The starting design is an 81-residue minibinder that lays two helices against a helical target, the DUF904 domain-containing protein of Variovorax guangxiensis.

Target sequence: MSTVPAAGRHDMETLATLLAALDELETRIEKMDRMTCLLMAQIEPAKQLPLREDQVALELAHMTLATLRKTRRMLLARIEEMRGNVG

Starting binder sequence: MDELDEFIDELEEILRDFIREANRKLRVLFADRGMPADFTDDIDDDPDGDAGRVLALVIIKFGAAAIQELIDFLREQRRRR

Predicted structure:
Amino acid sequence: MSTVPAAGRHDMETLATLLAALDELETRIEKMDRMTCLLMAQIEPAKQLPLREDQVALELAHMTLATLRKTRRMLLARIEEMRGNVG
Amino acid sequence: MDELDEFIDELEEILRDFIREANRKLRVLFADRGMPADFTDDIDDDPDGDAGRVLALVIIKFGAAAIQELIDFLREQRRRR
């Protein structure tokens, strides 16, 4: 296994980099998801009306999660493309 | 153009769009309360600010930092290759 074509090695290195980026992104999503869950727990259902500030924070948390999940979808699509190139 | 370069460009676009949308939401939700409406990188300079606005800015900063850190990671990995 001393020689791999340079084009094939480049594609494998790119794939490995994208997989590492996915792992980092999953960690970020988990942290944001935990923050969102904590925020939702603080907005007590028994309160009569949620504060406007709580609604804003929750909307922004959901927007942030949606953005990170979109980034994950794009990264996964790139990974699948690279797997086809190396496959 | 390298595949990593193309993906990094896409991430930078996502970050720019995220900040634009965050600013739009801040304007809609806080502007009629007489508060500053735009997110800036310098959240720490508002010690007497509304607690709800501070929380919103912390959330936005977390999201922006997460994407920026991903961009930085990919740039560093590209340089090491």

On the binder's first helix, F7, I14, F18, K25 and L29 follow the target's surface from R78 and M74, past T67, M63 and L60, to V56. On the second, I59 meets the target's A57, L60 and A61, F62 lies against its K31, M32 and M35, and L70 and F73 cover its A21. Salt bridges join the binder's E10, D32, R33 and E69 to the target's R78, R52, E53 and R28, respectively. Nothing here is measured in a laboratory: all structures are predicted, and each substitution is judged by how well the modelled interface holds together.

The first variant, L11H + A66E, is strongly disfavored by the calculation. In the starting design, the binder's L11 grazes the target's T71, and its A66 sits against the target's R28. The variant cannot be placed reliably on the target. A glutamate near an arginine looks attractive, but it may need more room than alanine leaves, while histidine adds polarity at a hydrophobic position. Either could be responsible.

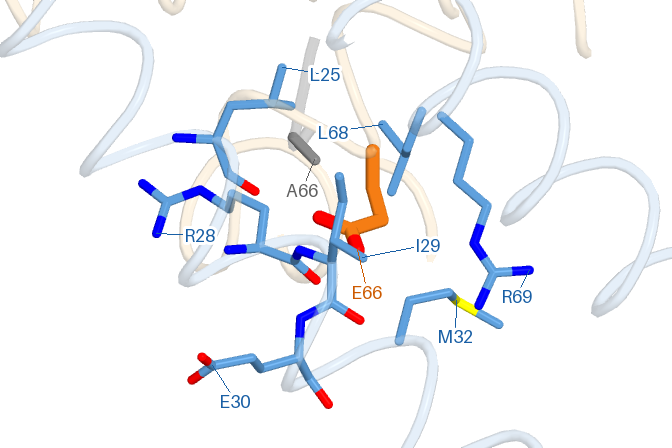
A66E, with the variant laid onto the earlier design's pose, showing the old side chain in gray, the new one in orange and target residues including R28, M32 and L68 in blue. In every panel, a dashed line is a polar contact in that particular model; the description keeps to bonds found in a majority of the models.

A22E is expected to reduce affinity sharply. Alanine at this first-helix position makes only slight contact with the target's M63, yet with glutamate no dependable binding arrangement emerges. A residue with little contact can still matter, perhaps because its small size lets the helices approach closely.

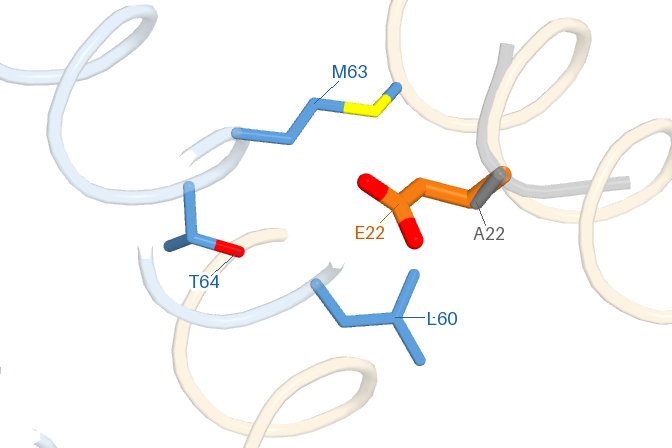
A22E beside the target's L60, M63 and T64.

F62Y is expected to be a weaker binder than the starting design. Tyrosine keeps the ring's contacts with the target's K31, M32 and M35 and adds R28, while the binder's L55 reaches the target's L39. The added contacts do not explain the decline, though a hydroxyl may be costly to bury near two methionines.

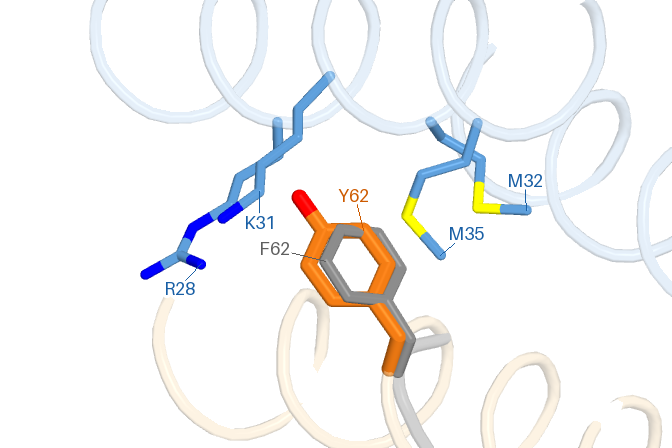
F62Y with the target's R28, K31, M32 and M35.

The calculation heavily disfavors D50M + I59R. Replacing the loop aspartate removes a like-charge encounter with the target's E53, but methionine finds no lasting partner. Arginine gives up the hold of I59 on the target's A57, L60 and A61, and the binder's F62 loses the target's M35. A charge on this nonpolar patch is the likelier culprit, although the two substitutions are not separated.

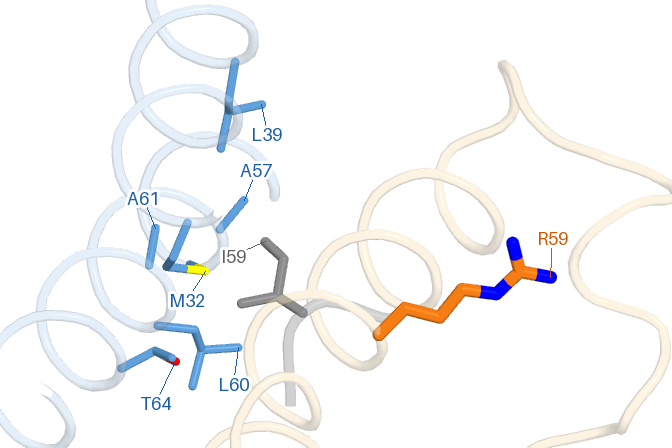
I59R amid the target's A57, L60, A61 and T64.

I14H is expected to enhance affinity. Isoleucine, on the first helix, rests against the target's M74 alone. Histidine keeps that contact, extends to K70 and T71, and forms hydrogen bonds with T71 and the backbone of T67. A ring that can both pack and hydrogen-bond appears to suit this partly polar site, even though the binder's E10 loses its contact with the target's M74 and its salt bridge to R78. I14H is carried forward as the best design so far.

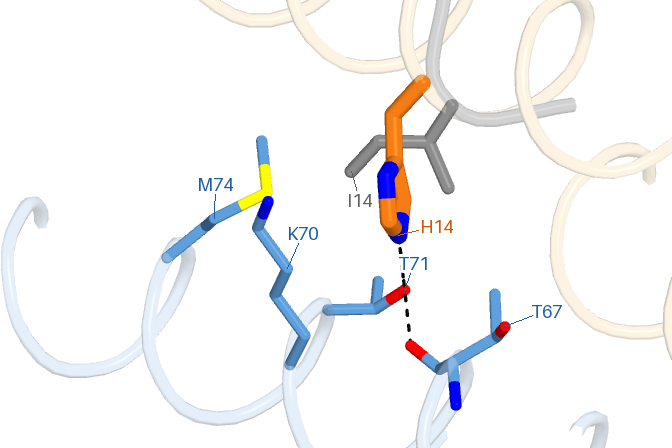
I14H among the target's T67, K70, T71 and M74.

Built on that design, A22H + A56S is expected to be a much weaker binder. H22 presses against the target's M63 and hydrogen-bonds to T64, but the binder's F18 loses M63. S56, like the alanine before it, only skims the target around V56 and L60. Together with A22E, this suggests that position 22 has little room, although a contribution from serine cannot be excluded.

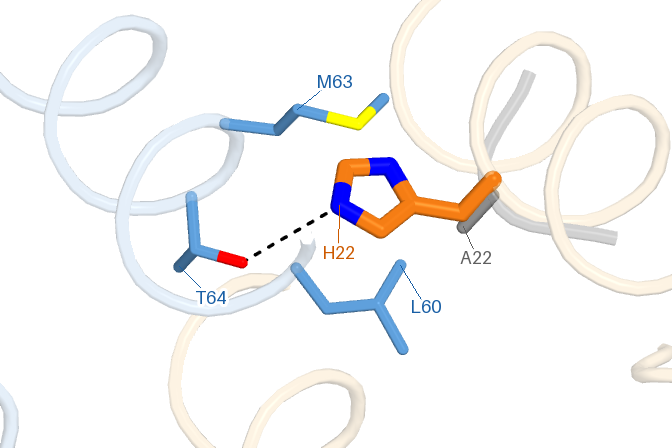
A22H next to the target's L60, M63 and T64.

H14M + L55Y is also strongly disfavored against the best design so far. Methionine lies against the target's T67, T71 and M74 but cannot reproduce histidine's hydrogen bonds. Tyrosine trades the close contact of L55 with the target's A57 for glancing ones with Q42 and A57. The binder's E10 regains its salt bridge, to no avail. The result fits a role for hydrogen bonding at position 14, without isolating it.

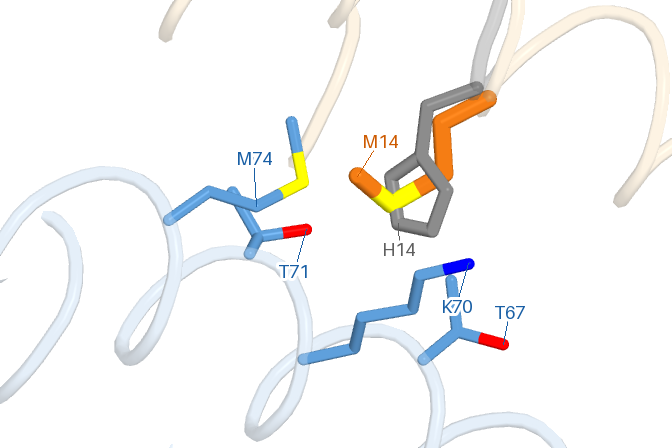
H14M with the target's T67, K70, T71 and M74.

F7W is expected to reduce affinity greatly. Phenylalanine, near the start of the first helix, touches the target's L18, M74 and L75. Tryptophan keeps the latter two but exchanges L18 for R78, and the binder's nearby E3 and L4 lose their contacts with the target's R78 and T14. The larger ring may keep this end of the helix from seating properly.

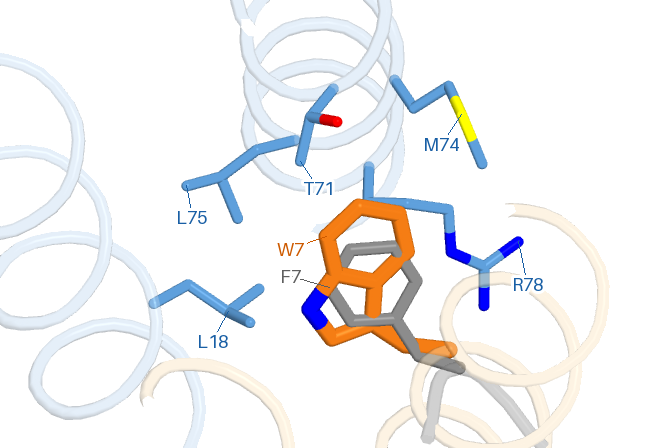
F7W alongside the target's L18, M74, L75 and R78.

L26F leaves predicted affinity essentially unchanged. Leucine only brushes the target's L60, and phenylalanine makes no consistent contact, so this first-helix position seems peripheral. The binder's E3 and L4 lose the same contacts as in F7W, which cautions against blaming those losses for the tryptophan result. The substitution is not kept.

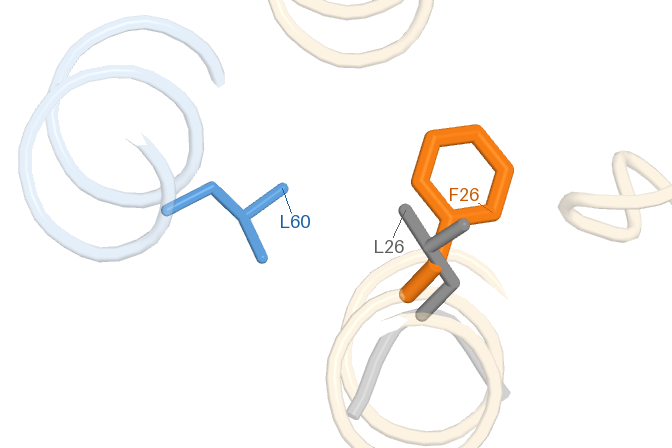
L26F near the target's L60.

L11A + I67F is strongly disfavored by the calculation. Beforehand, the binder's L11 lightly touches the target's T71 and M74, and I67, on the second helix, nestles against its L68. Afterward, the placement of the binder is too uncertain to assign contacts. Alanine could leave a cavity, or phenylalanine could crowd the interface. Both variants that replace L11 lose a reliable pose, but each carries another substitution.

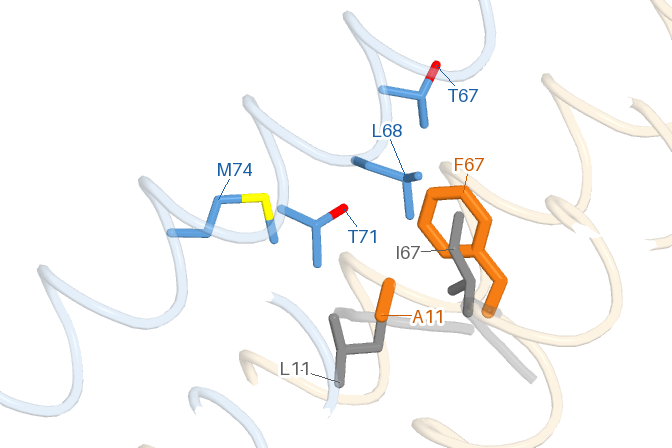
L11A and I67F with the target's T67, L68, T71 and M74.

R33V is expected to bind about as well as the best design so far. In that design, the binder's R33 lies near the target's R52, placing two positive charges together. Valine replaces this with a packing contact to R52, but without apparent benefit, perhaps because water already screens charges at this end of the interface. Arginine stays.

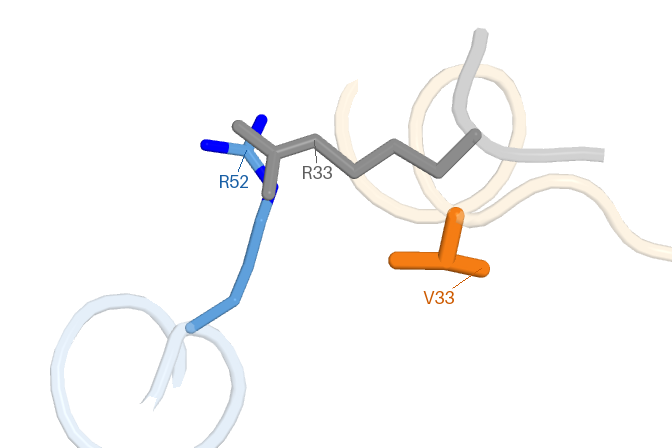
R33V beside the target's R52.

E21W is expected to reduce affinity. Glutamate, on the first helix, just reaches the target's M63, whereas tryptophan covers both L60 and M63. However, the binder's F18 and K25 both lose M63, and K25 picks up the target's E59. The new ring seems to displace useful contacts made by its neighbors.

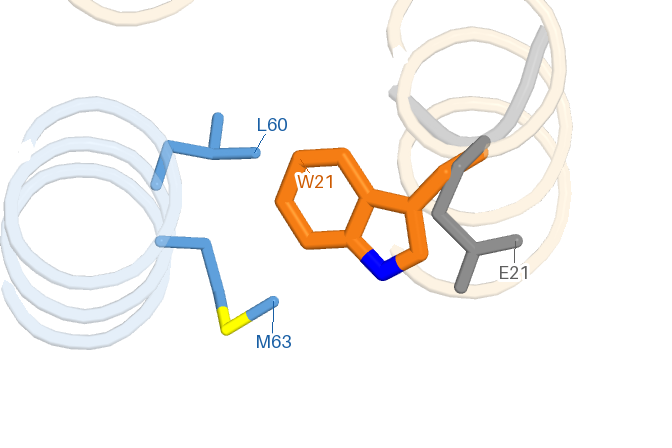
E21W against the target's L60 and M63.

F7L + A56Q is favored by the calculation. Leucine keeps the target's M74 and gains R78, giving up L18 and L75. Nearby, the binder's E10 recovers its salt bridge to R78, and L11 settles against M74. On the second helix, where A56 made only marginal contact, glutamine lies along the target's A57 and L60 and hydrogen-bonds to the backbone of E53, a reach that alanine and serine lack. Neither substitution is tested alone, so the credit belongs to the pair. Both join I14H in the best design so far.

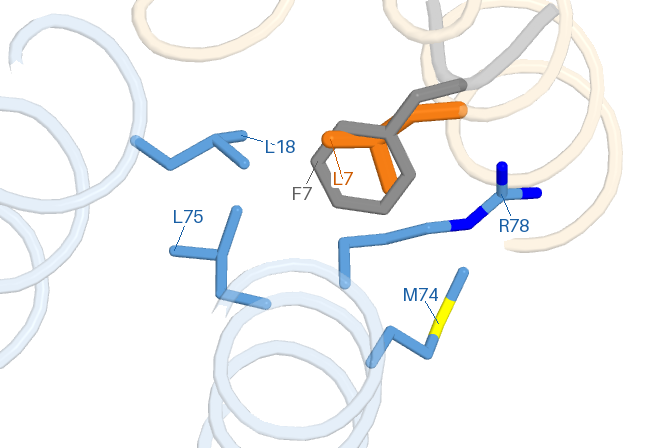
F7L with the target's L18, M74, L75 and R78.

On this background, F18V is expected to be a far weaker binder. The phenylalanine spans the target's M63, T64 and T67 from the middle of the first helix, while valine reaches only T67. The binder's E21 also loses M63, and its L29 loses the target's R52 and E53. New contacts along the second helix do not compensate, suggesting that a large side chain is needed to fill this central site.

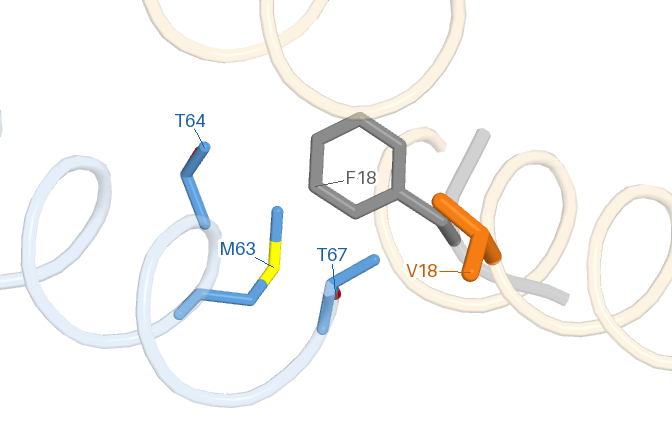
F18V facing the target's M63, T64 and T67.

L29Y has no appreciable effect on predicted affinity. Leucine contacts the target's R52, E53 and V56, whereas tyrosine retains only V56, and the binder's F62 loses the target's M35. Contact with the nonpolar valine may be enough at this end of the first helix. With nothing gained, leucine remains.

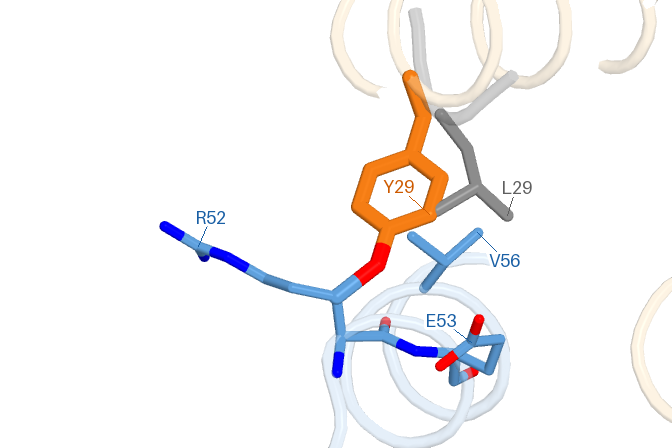
L29Y near the target's R52, E53 and V56.

F18Y + L55F is neither favored nor disfavored by the calculation. Tyrosine preserves the ring's contacts with the target's M63, T64 and T67 and adds a hydrogen bond to T64. F55 contacts the target's L39 in place of A57, and the binder's I59 gains the target's M32. The result is consistent with position 18 needing an aromatic ring, although opposing effects of the two substitutions could cancel. Neither is adopted.

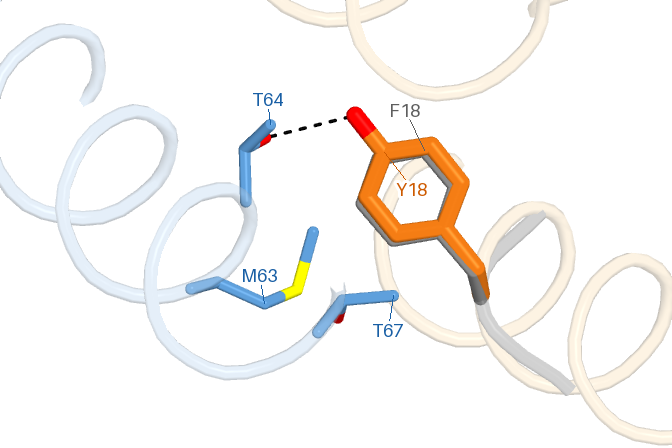
F18Y with the target's M63, T64 and T67.

The best design overall carries F7L + I14H + A56Q. It has a confidently predicted interface and is expected to be a much stronger binder than the starting design.

Final binder sequence: MDELDELIDELEEHLRDFIREANRKLRVLFADRGMPADFTDDIDDDPDGDAGRVLQLVIIKFGAAAIQELIDFLREQRRRR

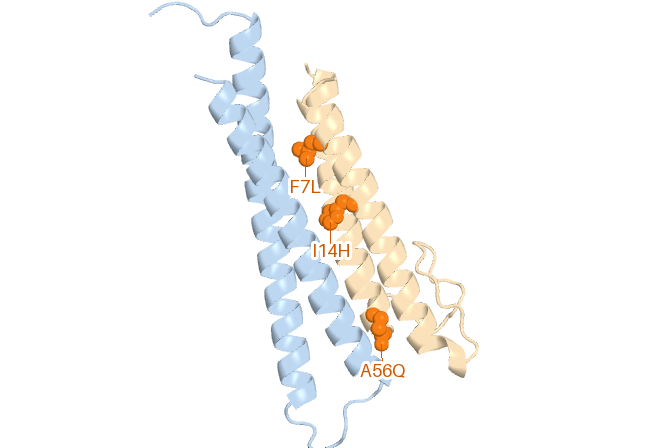
The whole final complex, with the target in pale blue, the binder in pale orange and the side chains that differ from the start as orange spheres.

Against this target, the predictions favor a largely hydrophobic interface with a few well-placed hydrogen bonds. The clearest single gain is histidine at binder position 14, bonding to the target's T67 and T71. Position 18 is best served by an aromatic ring across the target's M63, T64 and T67, and position 62 by phenylalanine against its M32 and M35. Leucine at 7, beside the target's M74, and glutamine at 56, reaching the backbone of its E53, are favored as a pair. Evidence from paired substitutions also supports keeping the binder's L11, I59 and I67 aliphatic and its A66 small.

The calculations argue against enlarging the binder's A22, shrinking F18, placing tryptophan at 7 or 21, adding a hydroxyl at 62 or, less certainly, putting a charge at 59. Binder positions 26, 29 and 33 tolerate the replacements tried. Throughout, a new contact appears most useful when it suits the local chemistry and leaves the neighboring side chains well seated.